# Designing a minibinder for a Microbacterium protein

The target is a Regulator of ribonuclease activity B domain-containing protein from Microbacterium.

Target sequence: MSMWPAQRDQRAELNDALSAPRAVEHFAYFKRRGNAETAAQELSSAGFAVALGRRGFKTALQATRDESLGDDEVARFLQEAISIVERNGGEYDGWGAAVEAPPSV

Starting binder: PGEIKIKETKEGNLVLVFPSREDALEAKDILRKEILGENAKYMRVTIRDAKTGKEIVTYYIFNKVDPDSLEKFKRFAKERGFEIIEQ

Modelled complex:
């Protein structure tokens, strides 16, 4: 089994409204800034907001796009982000998102 | 130091949950450099509190960790004062 079902269950225990859109952040590192810039352009074309920075001698990349956390959606945005990062020579580090509370009364 | 929770999935992936981000980053570096190799595939997952922006949960998933490497990691963690919680 993939680890997404376990994270999904953990988010459910935190009352995460999985269907609610939220910013999903992807983190990657590149040895060469030019490769990071190419990846950023490809990610931007796919609808991500992309920021580049430095972490030590590497270029850090953060890509953010609003996503809901349905099973198929998670599989799709992970495959998309990982593919763009890795084909440009980057190291995909991981992703994160906030818990979205349901609307209160 | 705190607790490290260890779970192995049916696919053979290793899930490590750490008491802090600093502990997690250090352990990931040691796992890759000294135990699994620098090419070991991994992924970090972060869950944040929407109101504060603080990370509630950070964990690492490592691909296909053999039993000898897992035991070596457990010994390393215990030598540094971590309690190991296996699930």
């Amino acid at each position: 089994m993939s680890m997404w079902p376990a994270q999904r269950d953990q988010r459910a225990e935190l009352n995460d409204a999985l269907s609610a859109p939220r910013a999903v952040e992807h983190f990657a590192y590149f040895k060469r800034r030019g490769n990071a810039e190419t990846a950023a352009q490809e990610l931007s074309s796919a609808g991500f907001a992309v920021a580049l920075g430095r972490r030590g001698f590497k270029t850090a990349l953060q890509a953010t796009r609003d996503e809901s956390l349905g099973d198929d959606e998670v599989a799709r945005f992970l495959q998309e982000a990982i593919s763009i990062v890795e084909r440009n020579g980057g190291e995909y580090d991981g992703w994160g998102a906030a818990v979205e509370a349901p609307p209160s009364v | 130091p705190g607790e490290i929770k260890i779970k192995e999935t049916k696919e053979g992936n290793l899930v490590l949950v750490f008491p802090s981000r600093e502990d997690a980053l250090e352990a990931k570096d040691i796992l890759r450099k000294e135990i699994l190799g620098e090419n070991a595939k991994y992924m970090r997952v972060t869950i944040r509190d929407a109101k504060t922006g603080k990370e509630i949960v950070t964990y690492y998933i490592f691909n296909k960790v053999d039993p000898d490497s897992l035991e070596k990691f457990k010994r390393f963690a215990k030598e540094r004062g971590f309690e190991i919680i296996e699930q």

Nothing here is measured; every structure and every outcome is a prediction.

## Step 1: V15A and I61V

Q: Compare the V15A, I61V variant with its parent, the starting binder: which is predicted to bind more tightly?

A: Neither; they look equivalent, so the parent stays. Both side chains shrink, on strands 2 and 4, yet both rest against target M3, and binder Y59 joins them. This hydrophobic contact seems to tolerate trimming.

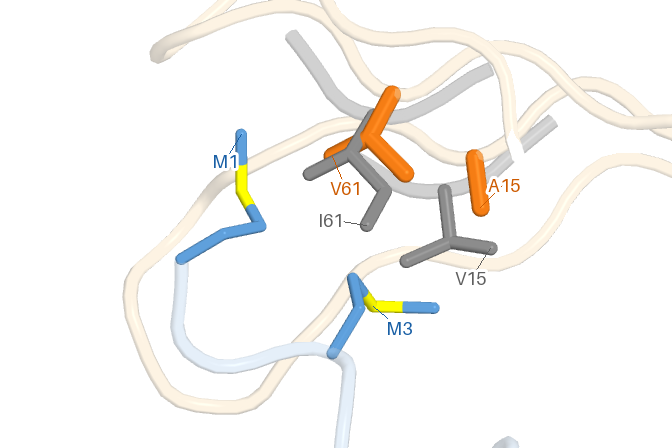
V15A and I61V near target M1 and M3, with old side chains gray, new ones orange and target residues blue. Only one of the repeated predictions is pictured each time, with dashes for its possible hydrogen bonds; the text counts only contacts that most of the models share.

## Step 2: E11Y, Y42D and I61L

Q: Do E11Y, Y42D and I61L weaken or strengthen the modelled grip?

A: They weaken it, and are dropped. In the parent, loop residue E11 hydrogen-bonds to target M1, I61 touches target M3, and Y42 on strand 3 hydrogen-bonds to target E91 and D93. The variant cannot be placed reliably, but those acids might repel an aspartate.

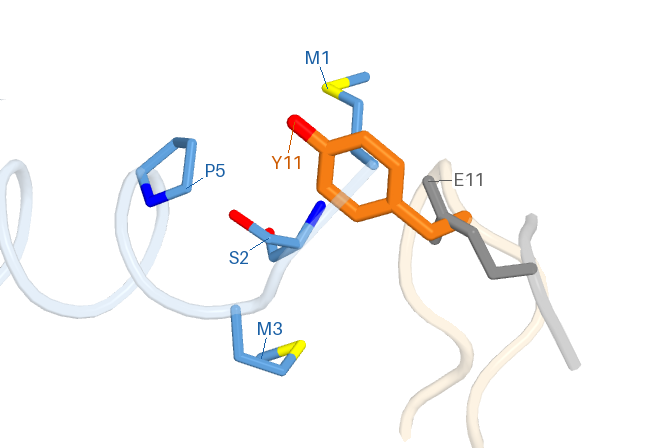
E11Y, overlaid on the parent's pose, near target M1, S2 and M3.

## Step 3: Y42H, I47V and Y59R

Q: Suppose we order the Y42H, I47V, Y59R variant. Should we expect better or worse binding?

A: Worse; the parent stays. Alongside the change at Y42, strand 3's I47 shrinks where it meets target Q10 and R11, and strand 4's Y59, which grazes target Q7 and Q10, becomes charged. Without a trustworthy complex, the cause stays open.

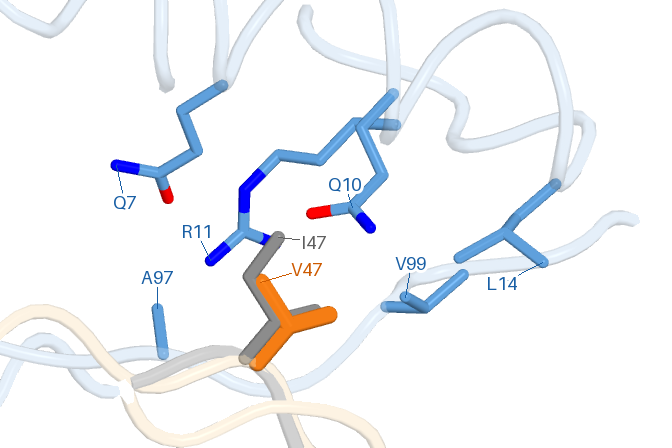
I47V near target Q7, Q10, R11 and L14.

## Step 4: R44K and Y59E

Q: Are R44K and Y59E together neutral for predicted binding?

A: Yes, and neither is kept. On strand 3, K44 lacks arginine's salt bridge to target D93 but preserves the backbone hydrogen bonds to target D93 and W95. Binder E59 gains a hydrogen bond to target Q10. The bridge may be dispensable, or the gains may offset it.

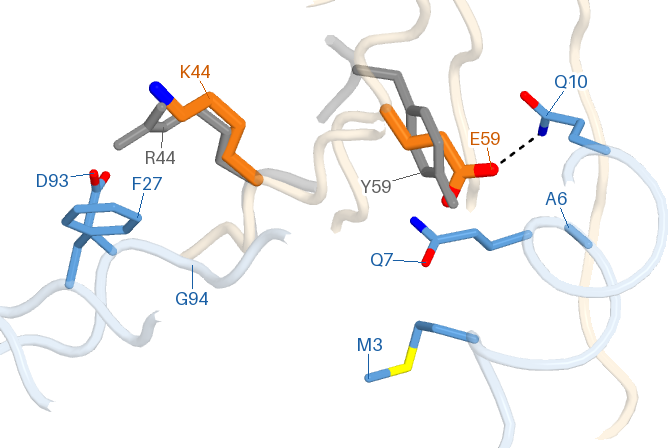
R44K and Y59E with target Q7, Q10 and D93.

## Step 5: Y42N and I47F

Q: Would Y42N and I47F make any difference to predicted binding?

A: Yes, it weakens, and the parent stays. No dependable binding arrangement emerges. Asparagine may be too short to reach target E91 and D93, and phenylalanine may be too bulky beside the target helix carrying Q10 and R11.

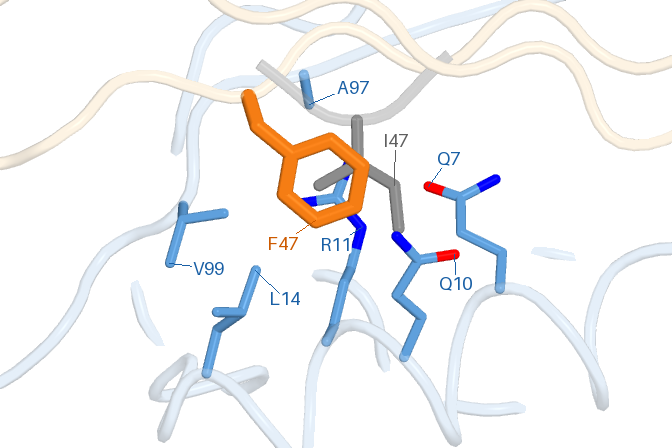
I47F beside target Q10, R11 and L14.

## Step 6: N13Q, R44S and R48Y

Q: Do N13Q, R44S and R48Y raise predicted binding?

A: They do, giving a new parent. On strand 3, the small S44 replaces a salt bridge to target D93 with hydrogen bonds, and helix 1's R21 now bridges to that acid and touches target F27. Perhaps serine makes room for it. Binder Y48 trades a salt bridge to target E25 for a hydrogen bond and lies along target G96 to A98, while Q13 on strand 2 brushes the target's N-terminus. No single substitution can claim the gain.

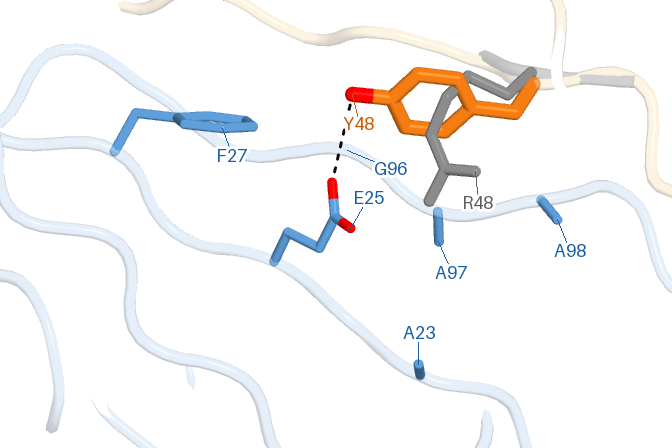
R48Y with target E25, G96, A97 and A98.

## Step 7: R21K, S44A and V45L

Q: Which is modelled to bind more tightly, the R21K, S44A, V45L variant or the parent?

A: The parent, by far, so it stays. Binder K21 keeps the salt bridge to target D93 but loses a hydrogen bond to target Y29, and A44 has no hydroxyl to offer that aspartate. On strand 3, L45 adds contact with target M3. The lost polar bonds may matter, or leucine may crowd the interface.

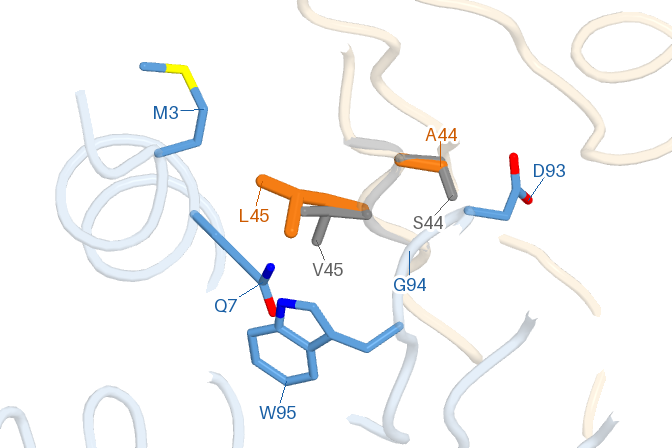
S44A and V45L with target M3, Q7, D93 and W95.

## Step 8: R21H and I56M

Q: Can you tell me whether R21H and I56M loosen or tighten the predicted grip?

A: They tighten it, and both carry forward. Binder H21 gives up arginine's contacts with target F27, Y29 and D93, while M56 on strand 4 only skims target Q10 and L14. Binder Y42 and T46 gain hydrogen bonds to target D93 and R11 respectively, but the contacts do not clearly explain the improvement.

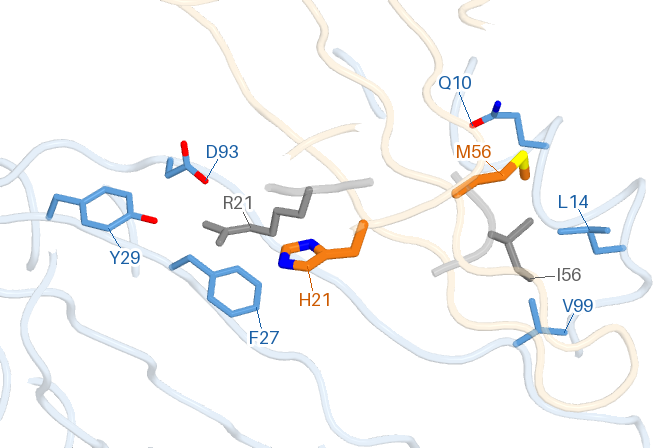
R21H and I56M with target Q10, L14, F27, Y29 and D93.

## Step 9: H21R and Y48R

Q: If we order the H21R, Y48R variant, is it expected to bind better or worse?

A: Better, and it becomes the parent. Both starting arginines return, now alongside Q13, S44 and M56. Binder R21 regains target F27 and D93, and R48 again forms a salt bridge with target E25. Pairing positive charges with these acidic target strands plausibly helps.

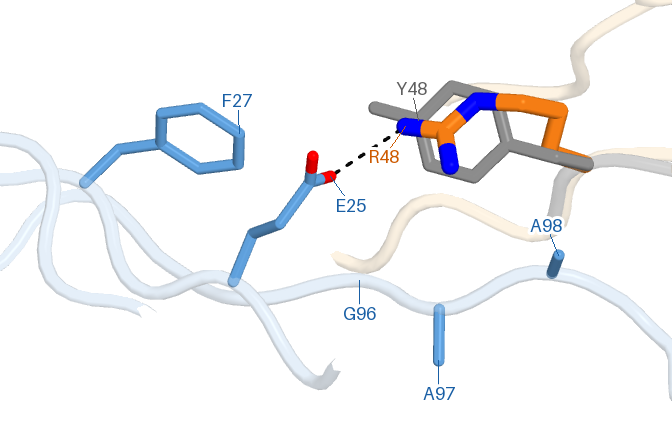
Y48R with target E25, A97 and A98.

## Step 10: K28R, M43G and I47Y

Q: Is the combination of K28R, M43G and I47Y neutral for computed binding?

A: No, it is strongly detrimental and is discarded. On helix 1, R28 keeps the salt bridge to target D93, and Y47 adds a hydrogen bond to target Q10. However, G43 loses contact with target Y92, and neighbouring S44 loses its backbone pairing with target D93. Flexible glycine may loosen strand 3.

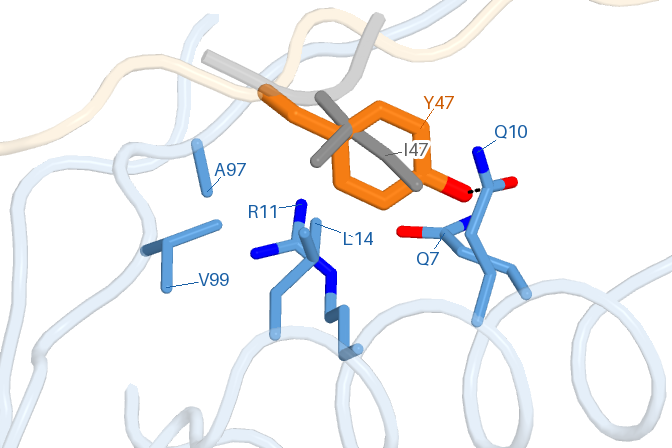
I47Y with target Q7, Q10, R11 and V99.

## Step 11: Y42F and T58N

Q: Would Y42F and T58N leave the modelled binding any different?

A: Yes, far weaker; the parent stays. Lacking tyrosine's hydroxyl, F42 loses the hydrogen bonds to target E91 and D93 and no longer rests against them. On strand 4, N58 gains a hydrogen bond to target Q10. The missing hydroxyl is the likelier cause, though it is not tested alone.

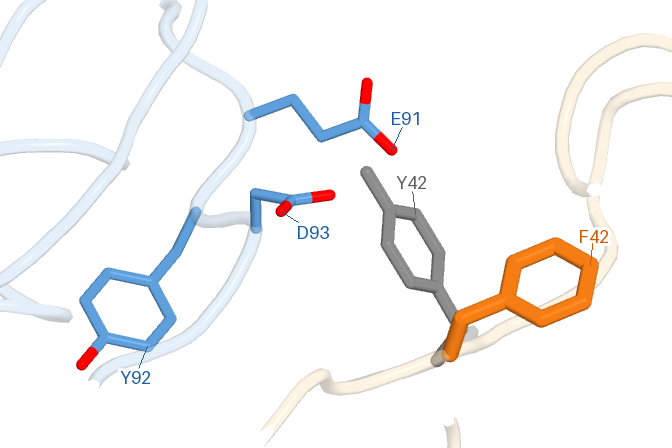
Y42F beside target E91, Y92 and D93.

## Step 12: L25K and D29F

Q: Do L25K and D29F raise predicted affinity?

A: They don't; they lower it and are dropped. Both sit on helix 1, where L25 lies against target Y29 and R55, and D29 grazes that arginine. Neither replacement holds a contact. Adding a positive charge and removing a negative one probably suits target R55 poorly.

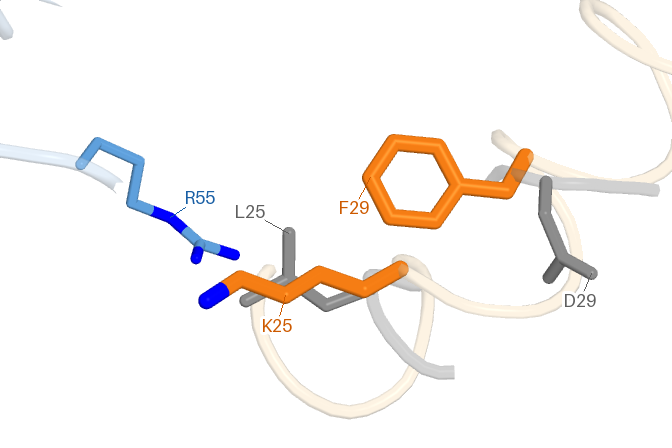
L25K and D29F near target R55, with the parent overlaid on the variant's pose.

## Step 13: R21M and I47W

Q: Set the R21M, I47W variant beside the parent: which has the tighter predicted binding?

A: The parent, by a wide margin, and it stays. The variant's placement is uncertain, so we can only infer why. Methionine cannot form a salt bridge with target D93, and tryptophan may overfill the space beside target Q7, Q10 and R11.

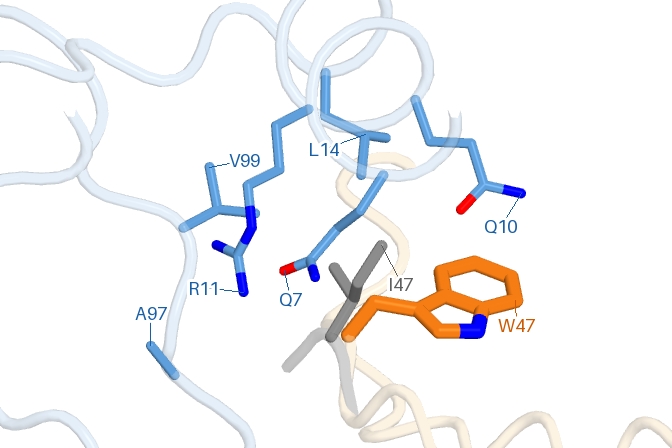
I47W, overlaid on the parent's pose, near target Q7, Q10 and R11.

## Step 14: K28Q and R48H

Q: Do K28Q and R48H weaken or strengthen the computed grip?

A: They weaken it greatly, and neither is kept. Binder Q28 loses the salt bridge to target D93. Binder H48 loses the one to target E25, along with backbone pairing to target A97. Removing positive charge opposite these acids is a likely cost.

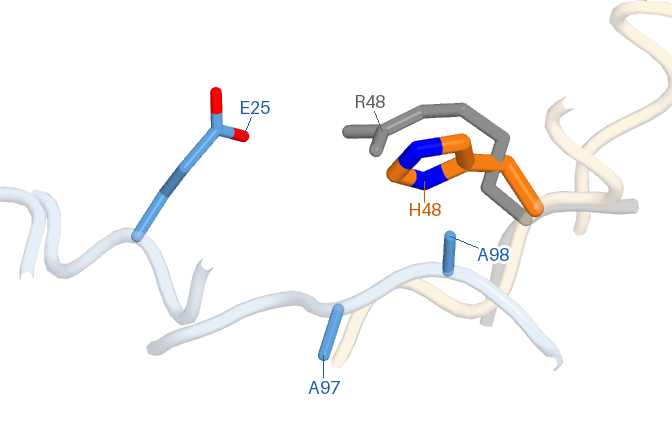
R48H with target E25, A97 and A98.

## Step 15: R32Y and Y42E

Q: Would the R32Y, Y42E variant, if ordered, be expected to bind better or worse?

A: Much worse; the parent stays. On helix 1, Y32 offers target E91 a hydrogen bond in place of a salt bridge. Binder E42 brings negative charge close to target E91 and D93, which suggests repulsion.

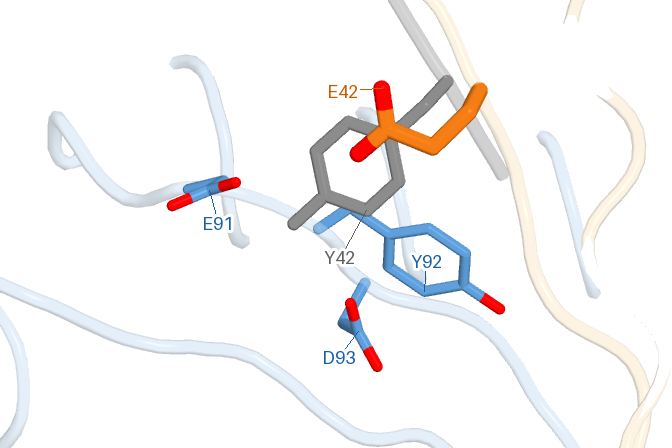
Y42E beside target E91, Y92 and D93.

## Step 16: T46N, I47D and R48W

Q: Are T46N, I47D and R48W neutral as far as predicted binding goes?

A: No, the set is highly detrimental and is discarded. In the parent, this stretch of strand 3 pairs with the backbone of target W95, A97 and V99. The variant has no credible docked structure. Asparagine and aspartate generally form strands poorly, and tryptophan has no charge for target E25.

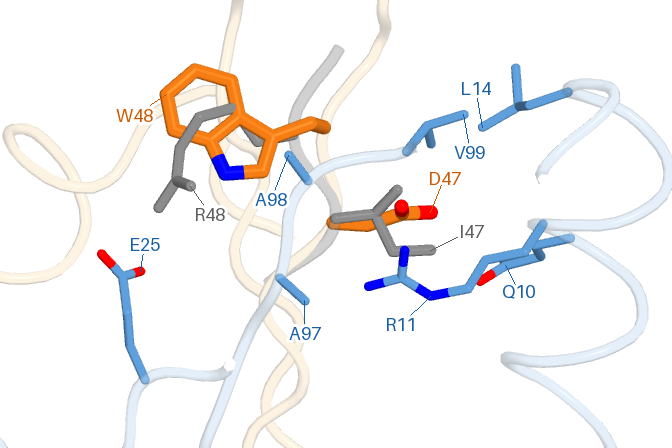
I47D and R48W, overlaid on the parent's pose, near target R11, E25 and A97.

## Step 17: T58N, Y59L and N63D

Q: Would T58N, Y59L and N63D change how strongly the binder is predicted to hold on?

A: Yes, it holds more strongly in the model, and all three carry forward. On strand 4, N58 hydrogen-bonds to target Q10, while L59 gives up tyrosine's contact with target D93. Loop residue D63 makes no lasting contact. Elsewhere, binder K10 gains a salt bridge to target D9, and binder T9 and V45 meet target A6 and M3, although Y42 lets go of target E91. Closer engagement of the target's N-terminal helix may outweigh the losses.

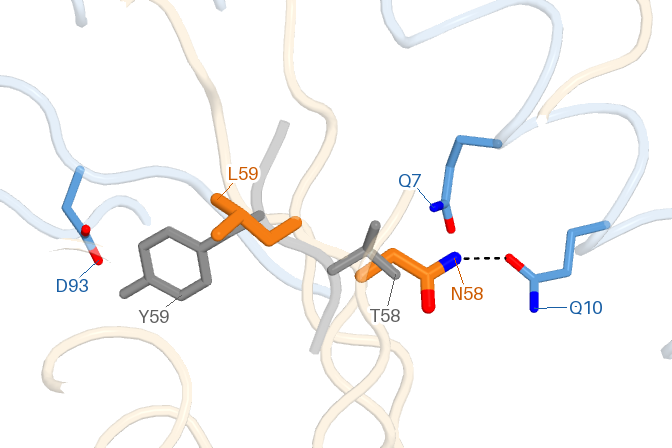
T58N and Y59L with target Q7, Q10 and D93.

## Step 18: V15I, M43V and V45R

Q: Do V15I, M43V and V45R raise modelled binding?

A: They don't; it falls sharply, and the parent stays. There, V15 makes no stable contact, M43 touches target M3 and Y92, and V45 nestles among target M3, Q7 and W95. The variant cannot be positioned with confidence, but a long, charged arginine probably fits that largely hydrophobic site badly.

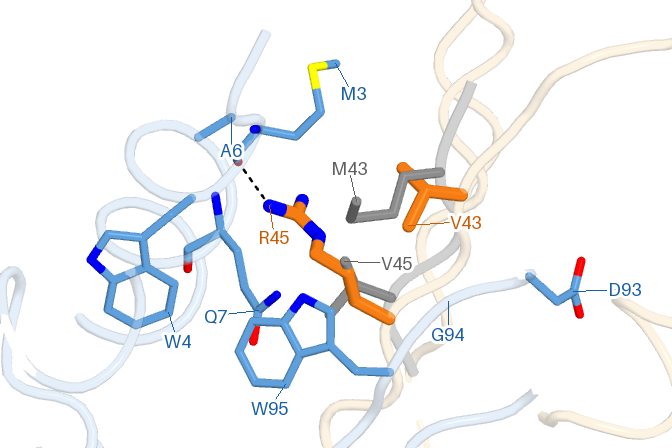
V45R and M43V near target M3, Q7 and W95.

## Step 19: T46Q, I47M and R48Y

Q: Which is predicted to bind more tightly, the T46Q, I47M, R48Y variant or the parent?

A: The parent, which is retained. Binder Q46 keeps its strand pairing but loses a hydrogen bond to target R11, and M47 touches target R11 instead of L14. Binder Y48 loses the salt bridge to target E25 and pairing with target A97. Tyrosine here accompanies a gain in step 6, so its effect may depend on its neighbours.

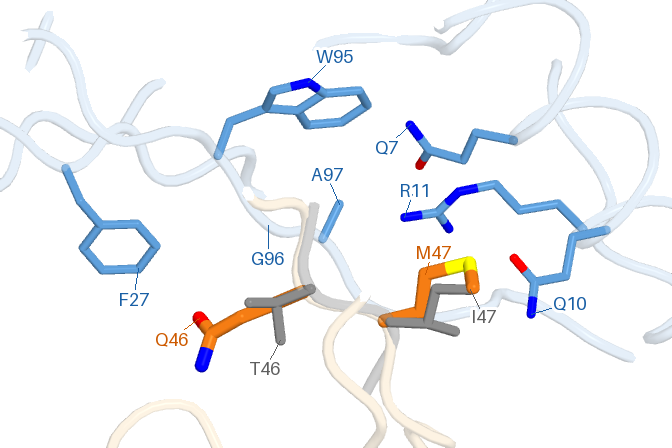
I47M and T46Q with target Q10, R11, W95 and A97.

## What this target wants

The best design comes from step 17. It carries N13Q, R44S, I56M, T58N, Y59L and N63D, and is predicted to bind far better than the start, with a confidently modelled interface.

Final binder: PGEIKIKETKEGQLVLVFPSREDALEAKDILRKEILGENAKYMSVTIRDAKTGKEMVNLYIFDKVDPDSLEKFKRFAKERGFEIIEQ

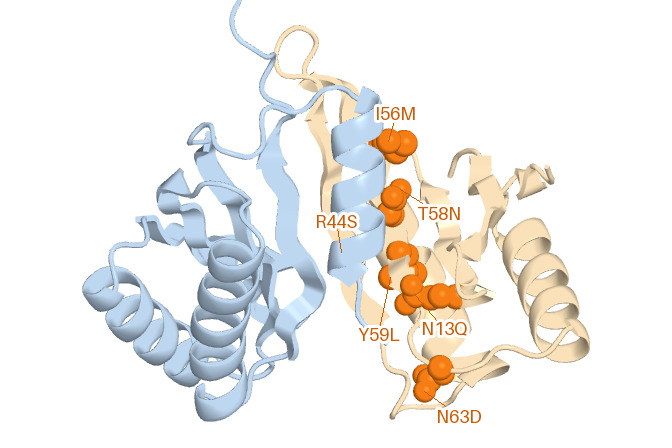
The final complex, with the target pale blue, the binder pale orange and side chains that differ from the start as orange spheres.

Because substitutions always come in groups, each positional preference is an inference. The predictions favor a binder strand whose positions 44, 46 and 48 pair with the target backbone from D93 to V99. Between them, they favor hydrophobic M43, V45 and I47, the last two facing the target's N-terminal helix. Every variant replacing one of those three fares worse, whether the side chain grows, shrinks or gains charge.

Around this strand, the predictions favor positive side chains opposite target acids: binder R21 and K28 for target D93, with a small, polar S44 nearby, and binder R48 for target E25. They also favor hydrophobic L25 against target Y29 and R55, and accommodate polar N58 beside target Q10. Binder Y42 looks worth keeping, since every variant replacing it does worse, although it is not among the final design's steady contacts.

The changes to avoid, on these predictions, are acids facing target E91 and D93, aromatic bulk at binder position 47, and glycine or charge at the pairing strand's hydrophobic positions.